The site on this target, a YlxR domain-containing protein from Nocardioidaceae, posed a problem of fit and charge. It was largely helical, with alanines and glycines lying among larger aliphatic residues, and it carried both arginines and aspartates. A nanobody (VHH) had to cover this low, nonpolar surface while accommodating charges of either sign.

Target sequence: MVVRTCVGCRQRAEATSLVRVVAEQGTQQWVAVPDPRRSLPGRGAHLHPEARCLDLAVRRKALGRALRVEGPLDLGRLTAWIAGQAGSTGSSTSQNSTNQHR

Starting nanobody: QVQLVESGGGLAQAGGSLRLSCAASGRTFSILAVAWFRQPPGKEREFVAAGDSSGGSTYYADSVKGRFTISRDNAKNTVYLQMNSLKPEDTAVYYCAAVVLSPGGGVRLLEYWGQGTQVTVSS

Modelled complex:
Amino acid sequence: MVVRTCVGCRQRAEATSLVRVVAEQGTQQWVAVPDPRRSLPGRGAHLHPEARCLDLAVRRKALGRALRVEGPLDLGRLTAWIAGQAGSTGSSTSQNSTNQHR
Amino acid sequence: QVQLVESGGGLAQAGGSLRLSCAASGRTFSILAVAWFRQPPGKEREFVAAGDSSGGSTYYADSVKGRFTISRDNAKNTVYLQMNSLKPEDTAVYYCAAVVLSPGGGVRLLEYWGQGTQVTVSS
């Protein structure tokens, strides 16, 4: 079994419960790319595919640091992918979101 | 604040098509991604599709791949879900939700939801 540390919450977890994230060069800035099959080249960081851990990783600038990216990191692709993972179950957070307007 | 309003739901026949719209209004925040979810009668909400704000990446649930297409019109701040080859199993209330980058520097994942639009597909 392989254990990795989530860059968001800083807890150790089995690698299968985390998504690997790599940086790819975009046209204007680096892009955080989800690598759920662990097949993409380069330095990777690991993250629980959940709202809390994504938020922590971004606020702490931990994702860019782990990926060795200086400057802006485009989060659109990663966050679109995580939205599909986080909302696919009947978790209490998902149920609350379904019934509320903010 | 971001407000999301879905429209375009209604009654369709199996094999037919509908296009849903998700219009964003209110104060402008950085929307990173928009996702569509649906809640079938008596079931829990399930993911349908998501796309990033740049249009470079789209993701679909297996049950809708090849039939549904997410797209956007940034000039209108609107995201669409084109639903083709509809099946009775697609009957649900459809919701759009946003992922935003807050002014404080954090990411708010799926905290901004629309009211939902009913889609009913009869055989």

Nothing was measured in the lab: the structures were computed, and each effect was judged from the predicted interface. Numbering is sequential along each chain rather than by an antibody scheme. Each mutant was made from, and compared with, the parent, meaning the best design up to that point.

## Mutant 1: Arg108

Aspartate went in place of the binder's CDR3 Arg108, which lay near the like charge of target Arg59. The substitution was predicted to be strongly unfavorable for binding. No reliable pose emerged, and the original contacts did not explain why relieving an apparent repulsion should cost so much.

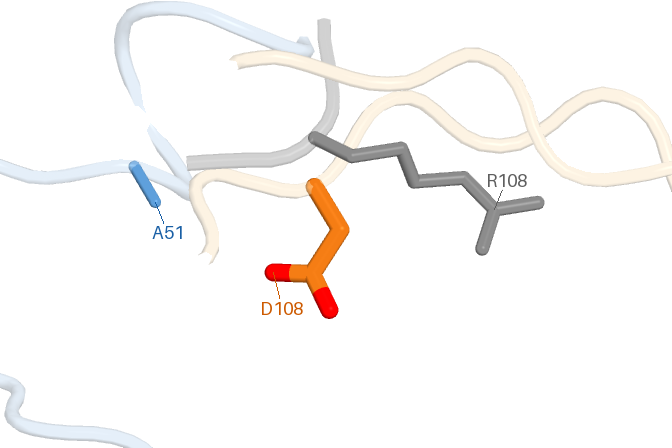
Aspartate in place of Arg108 near target Ala51, with the old side chain gray, the new one orange and target residues blue. Throughout, dashed lines are the polar contacts of just the one model drawn; the text counts only contacts that most of the models share.

## Mutant 2: Leu109

Histidine went in place of CDR3 Leu109, which packed against target Ala51, Ile82 and Ala83. The modelled complex formed far less readily, with no dependable placement of the binder. A flat, polar ring probably suited this aliphatic patch poorly.

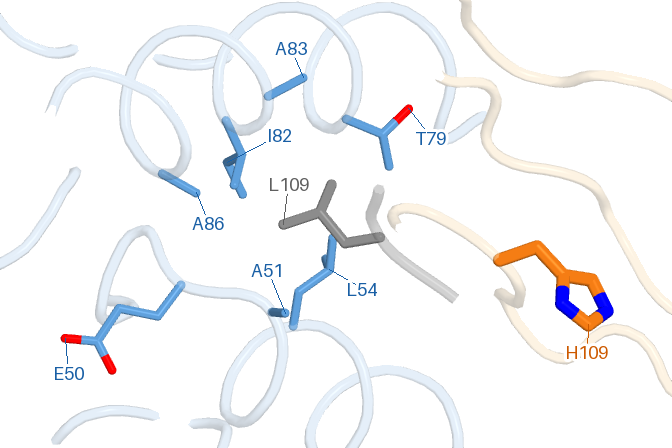
Histidine in place of Leu109, overlaid on the parent's pose, near target Ala51, Ile82 and Ala83.

## Mutant 3: Leu109

Alanine was tried in place of Leu109, on the same patch. This variant was predicted to bind much worse, and its pose was uncertain. A methyl group presumably could not fill the space that leucine had occupied.

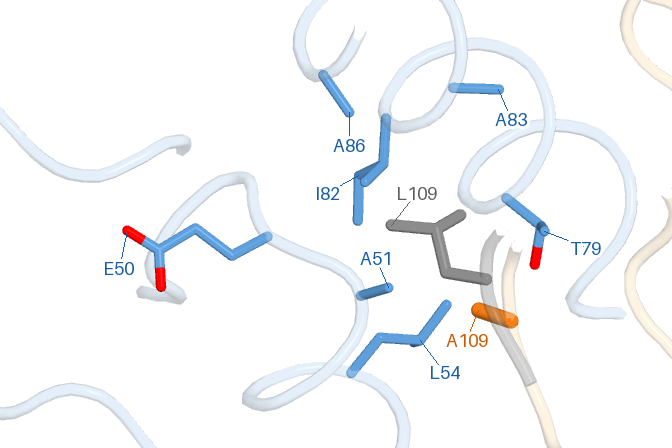
Alanine in place of Leu109, with target Ala51, Ile82 and Ala83.

## Mutant 4: Ala33 and Ser102

Glycine went in place of both CDR1 Ala33, which rested on target Ala80, and CDR3 Ser102, which grazed target Arg59. The pair was computed to be very unfavorable for binding and gave no trustworthy pose. Lost methyl packing or a looser backbone could have been responsible, but neither substitution was tested alone.

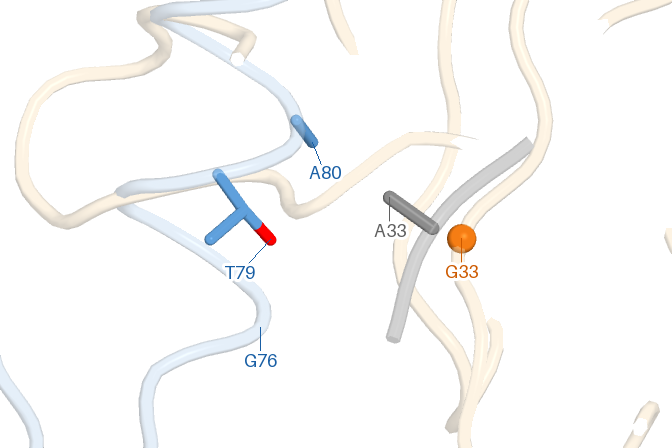
Glycine in place of Ala33, overlaid on the parent's pose, near target Gly76, Thr79 and Ala80.

## Mutant 5: Ala50

Isoleucine went in place of CDR2 Ala50, another neighbor of target Ala80. The predicted complex formed much less readily, and the binder found no convincing position. Two alanines in contact probably left little room for a branched side chain.

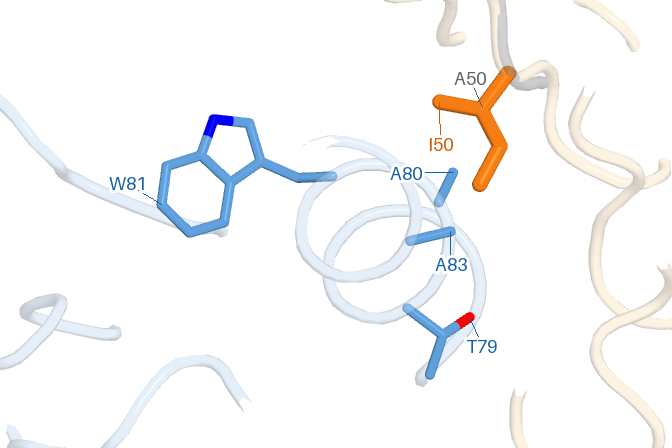
Isoleucine in place of Ala50, overlaid on the parent's pose, near target Ala80, Trp81 and Ala83.

## Mutant 6: Leu109

Isoleucine went in place of Leu109, the binder's contact with target Ala51, Ile82 and Ala83. The variant was expected to bind far worse. The pose shifted, isoleucine kept only Ala51, and binder Leu110 came off target Ala83. Since the two side chains are isomers, shape was the likely cause: isoleucine branches closer to the backbone.

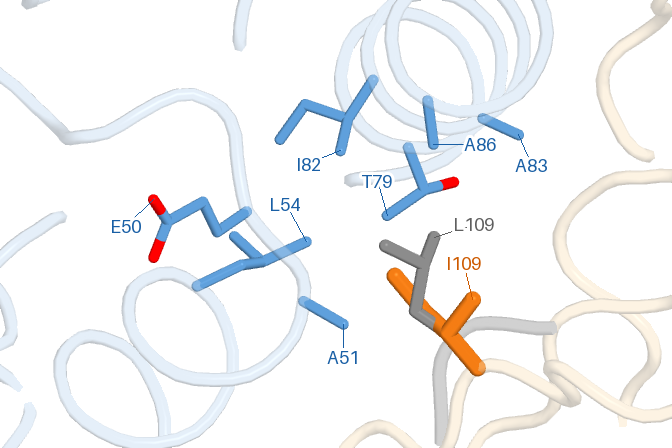
Isoleucine in place of Leu109, with target Ala51, Ile82 and Ala83.

## Mutant 7: Ser57

Leucine went in place of CDR2 Ser57, which lay against target Arg77 and hydrogen-bonded to it. This was predicted to be highly unfavorable for binding, and no credible pose remained. Leucine both removed the hydroxyl and added bulk beside a charged group, and either might have mattered.

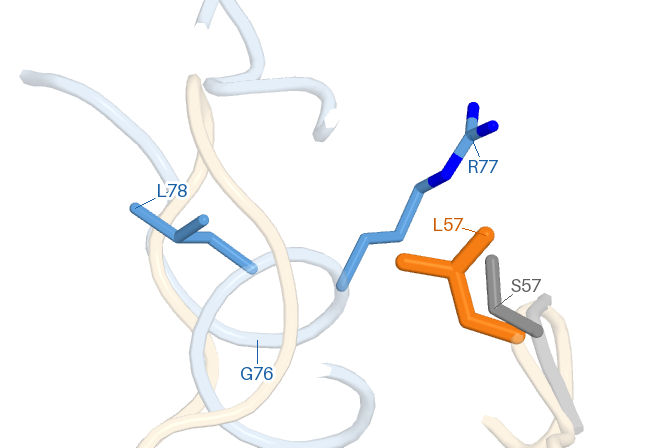
Leucine in place of Ser57, overlaid on the parent's pose, near target Gly76, Arg77 and Leu78.

## Mutant 8: Gly51 and Gly105

This mutant had aspartate in place of CDR2 Gly51, which brushed target Ala80, and histidine in place of CDR3 Gly105, which brushed target Val58 and Arg59. The modelled complex formed far less readily and could not be placed reliably. Either position may have needed glycine's small size or backbone freedom.

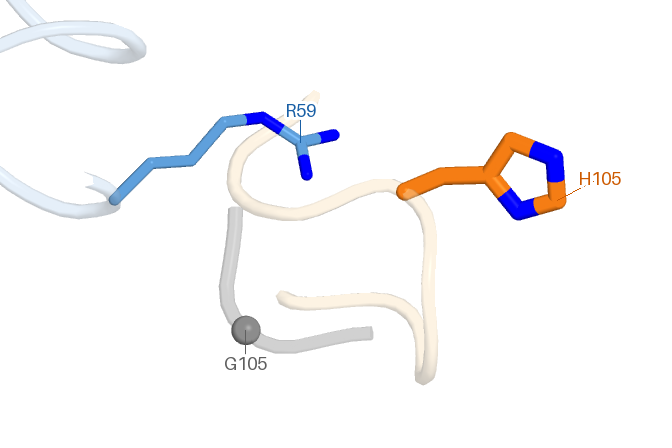
Histidine in place of Gly105, overlaid on the parent's pose, near target Arg59.

## Mutant 9: Phe29

Serine went in place of CDR1 Phe29, which had no lasting contact with the target. The variant was predicted to bind much better and became the parent. Ser29 made no steady contact either. Elsewhere, framework Phe47 gained packing on target Ala83 while binder Leu109 lost it. These small changes did not explain the gain, which may have arisen indirectly through the conformation of CDR1.

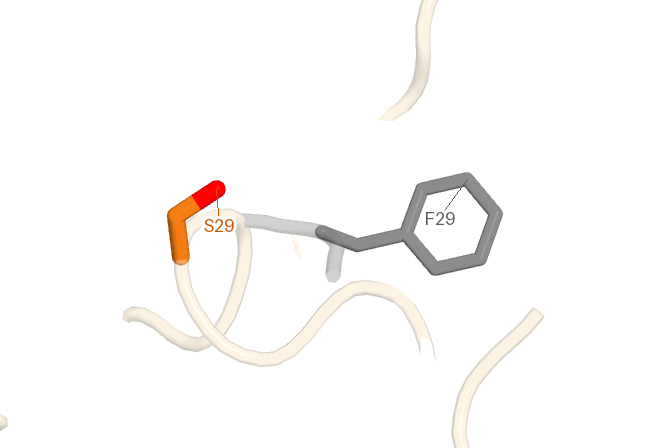
Serine in place of Phe29, with the old binder overlaid on the new pose and no target residue close enough to draw.

## Mutant 10: Leu109

Alanine in place of Leu109 was tried in the Ser29 parent, where the leucine touched target Ala51 and Ile82. It was computed to be strongly unfavorable for binding. Alanine reached only Ala51, and binder Leu110 lost target Ala83. Binder Leu32 and Ala33 gained packing on target Thr79, but this apparently could not make up for the shortened side chain.

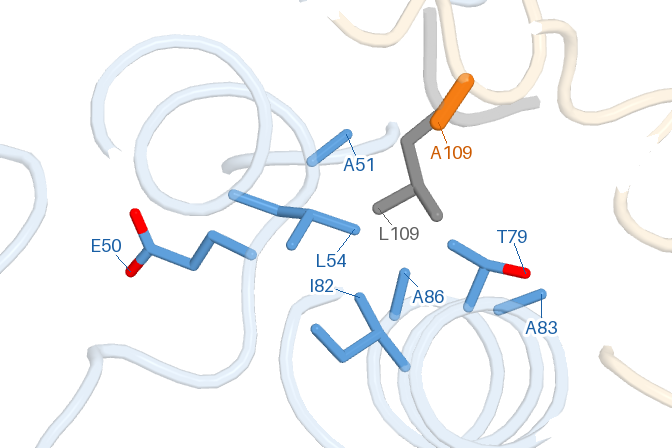
Alanine in place of Leu109, with target Ala51, Thr79, Ile82 and Ala83.

## Mutant 11: Ser102 and Arg108

CDR3 received leucine in place of Ser102, now without a steady contact, and isoleucine in place of Arg108, near target Arg59. The predicted complex formed much less readily. Leu102 only grazed Arg59, and Ile108 held no contact. As in mutant 1, removing the like charge brought no benefit, though here the leucine could also have been at fault.

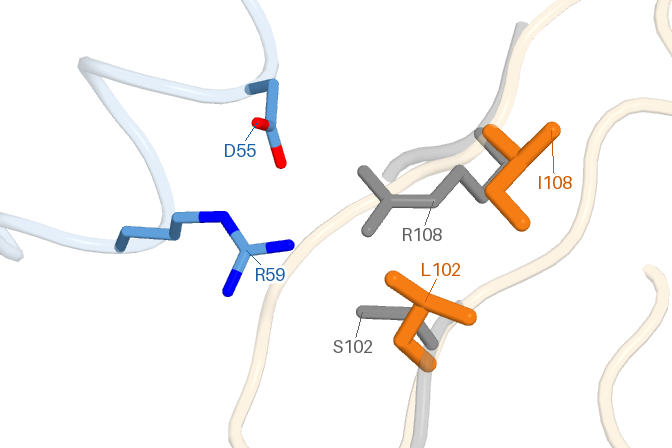
Isoleucine in place of Arg108 and leucine in place of Ser102, with target Asp55 and Arg59.

## Mutant 12: Tyr59 and Leu109

Glutamine went in place of CDR2 Tyr59, which packed on target Ala80 and Trp81, and valine in place of Leu109, on target Ala51 and Ile82. The variant was predicted to bind far worse. In a shifted pose, glutamine kept only Trp81 and valine only Ala51. Binder Val107 gained packing on target Asp55, while binder Ser57 lost its hydrogen bond to Arg77. Both smaller side chains covered less of the target, so either could have contributed.

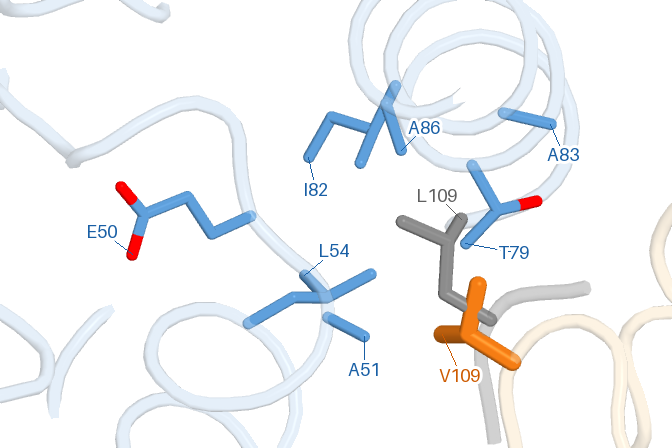
Valine in place of Leu109, with target Ala51, Ile82 and Ala83.

## Mutant 13: Leu109

Glutamine went in place of Leu109, against target Ala51 and Ile82. The substitution was modelled as very unfavorable for binding, with no reliable pose. The amide had enough reach, but probably found no hydrogen-bonding partner among those nonpolar side chains.

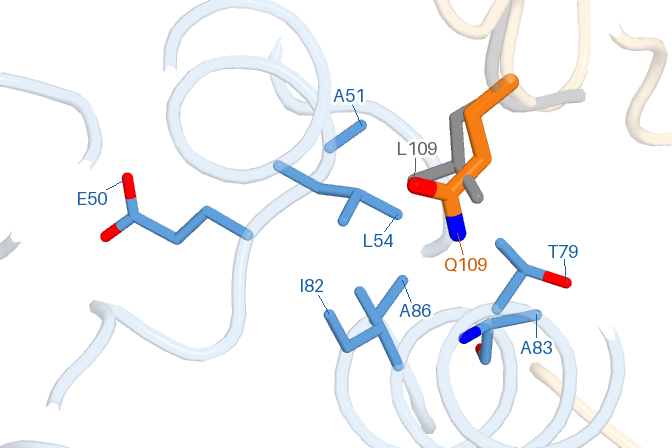
Glutamine in place of Leu109, with target Ala51, Ile82 and Ala83.

## Mutant 14: Glu111

Glutamine went in place of CDR3 Glu111, which had no persistent target contact. The computed complex formed about as readily, and the parent was kept. Gln111 also stayed clear of the target, suggesting that this charge mattered little.

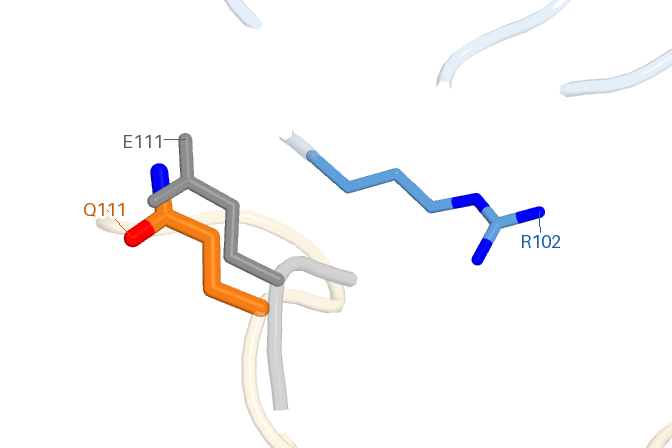
Glutamine in place of Glu111, with target Arg102.

## Mutant 15: Tyr59 and Glu111

This mutant had tryptophan in place of Tyr59, on target Ala80 and Trp81, and aspartate in place of the noncontacting Glu111. It was expected to bind much worse. Tryptophan kept tyrosine's partners and added target Arg77, while Asp111 held no contact. On target Ala83, binder Leu109 regained packing and Phe47 lost it. The larger ring may have disturbed the fit, although aspartate's part was not isolated.

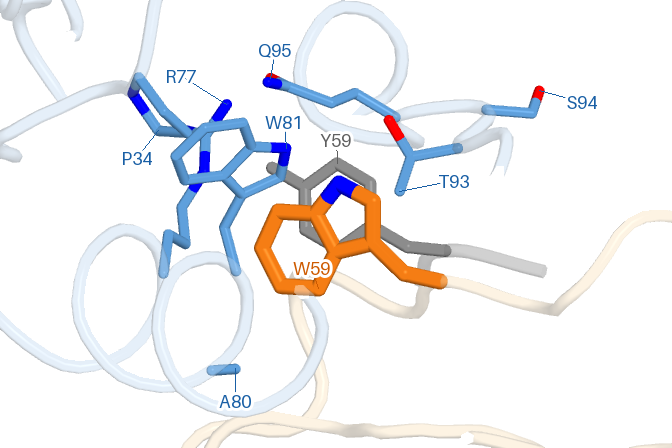
Tryptophan in place of Tyr59, with target Arg77, Ala80 and Trp81.

## Mutant 16: Leu32 and Tyr59

Valine went in place of CDR1 Leu32, which lightly touched target Leu75, Gly76 and Thr79, and arginine in place of Tyr59, on target Ala80 and Trp81. The pair was predicted to be highly unfavorable for binding and left the pose unresolved. Trading an aromatic ring for a positive charge near target Arg77 was a plausible cause, but the valine could not be excluded.

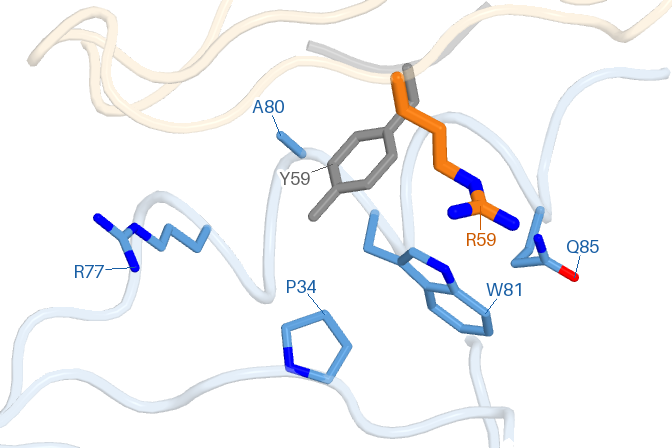
Arginine in place of Tyr59, with target Arg77, Ala80 and Trp81.

## Mutant 17: Ser54 and Gly56

CDR2 received lysine in place of Ser54, which skimmed target Asp74, and aspartate in place of Gly56, which had no steady contact. The modelled complex formed more readily, and both substitutions passed into the parent. Lys54 made a salt bridge with Asp74, while Asp56 packed on target Arg77 despite lying near Asp74's like charge. The pair probably complemented the target's neighboring acid and base, though their separate contributions were unknown.

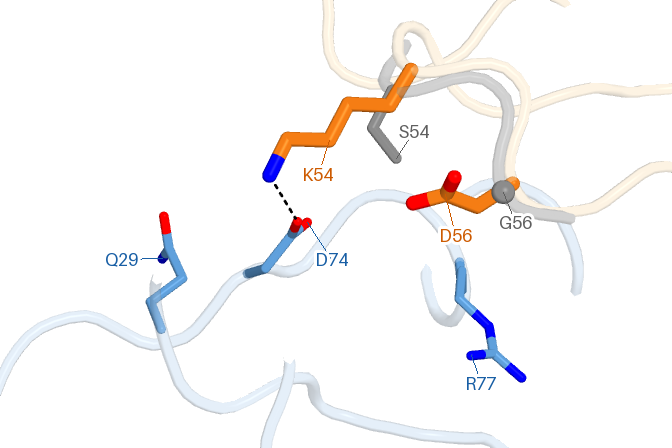
Lysine in place of Ser54 and aspartate in place of Gly56, with target Gln29, Asp74 and Arg77.

## Mutant 18: Val99

Serine went in place of CDR3 Val99, which packed on target Thr79. The variant was predicted to bind better and became the parent. Ser99 only grazed Thr79, but the pose shifted and binder Leu32 and Ala33 settled onto that residue, while binder Ser57 lost its hydrogen bond to target Arg77. The smaller side chain may have let CDR1 approach the helix more closely.

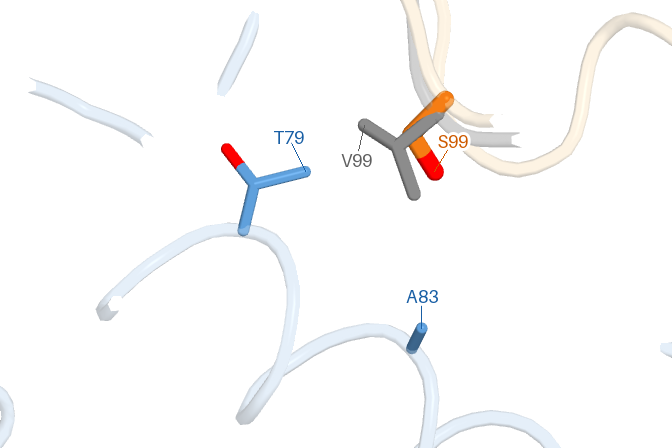
Serine in place of Val99, with target Thr79 and Ala83.

## Mutant 19: Ala50 and Leu109

Threonine went in place of Ala50, on target Ala80, and arginine in place of Leu109, which in this parent touched target Ala51, Ile82 and Ala83. The pair was computed to be strongly unfavorable for binding, and no dependable pose was found. Crowding at position 50 and a charge on the aliphatic patch were both plausible causes, in line with the earlier single substitutions.

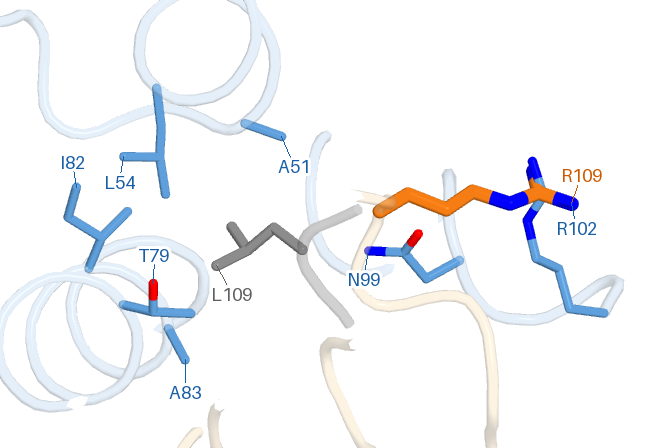
Arginine in place of Leu109, overlaid on the parent's pose, near target Ala51, Ile82 and Ala83.

## The resulting design

The best design was mutant 18, with serine in place of Phe29, lysine in place of Ser54, aspartate in place of Gly56 and serine in place of Val99. It was predicted to bind far better than the starting nanobody, and its interface was modelled with confidence.

Final nanobody: QVQLVESGGGLAQAGGSLRLSCAASGRTSSILAVAWFRQPPGKEREFVAAGDSKGDSTYYADSVKGRFTISRDNAKNTVYLQMNSLKPEDTAVYYCAASVLSPGGGVRLLEYWGQGTQVTVSS

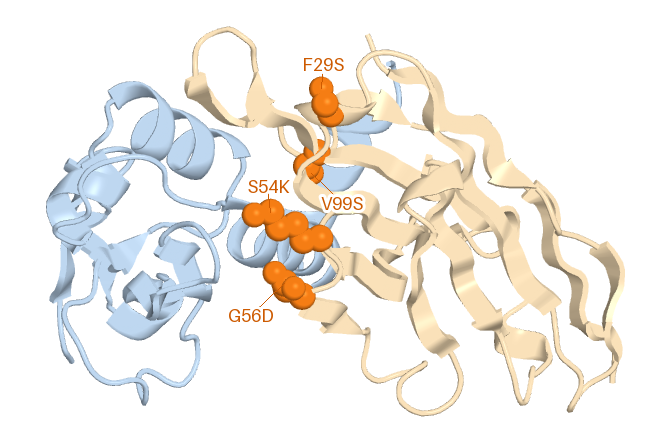
The whole final complex, with the target pale blue, the binder pale orange and the side chains that differ from the start as orange spheres.

## What the predictions favored

The predictions favored close nonpolar packing along the target helix from Gly76 to Gly84. The clearest preference was for binder Leu109 against target Ala51, Ile82 and Ala83, where shorter, differently branched and polar replacements all fared much worse. Around target Ala80, the predictions favored keeping the small binder Ala33 and Ala50, with Tyr59 extending to target Trp81, although positions 33 and 59 were changed only in pairs. Binder Phe47 and Leu110 covered target Ala83, and Val107 packed on target Leu54 and Val58 with a backbone hydrogen bond to Asp55. These three binder positions were never varied.

At the charged edge, the models preferred binder Lys54 and Asp56 together, facing target Asp74 and Arg77. Serine did better than leucine at binder position 57, even though its hydrogen bond proved dispensable. Serine was also favored at position 99, beside target Thr79, and at position 29, away from the interface.

The predictions argued against adding bulk at binder positions 50 and 57, putting polar groups on the Leu109 patch, and reversing the charge of Arg108 merely because it lay near target Arg59. Added contacts alone were a poor guide: the mutant carrying tryptophan at position 59 reached more of the target there and was still predicted to bind much worse.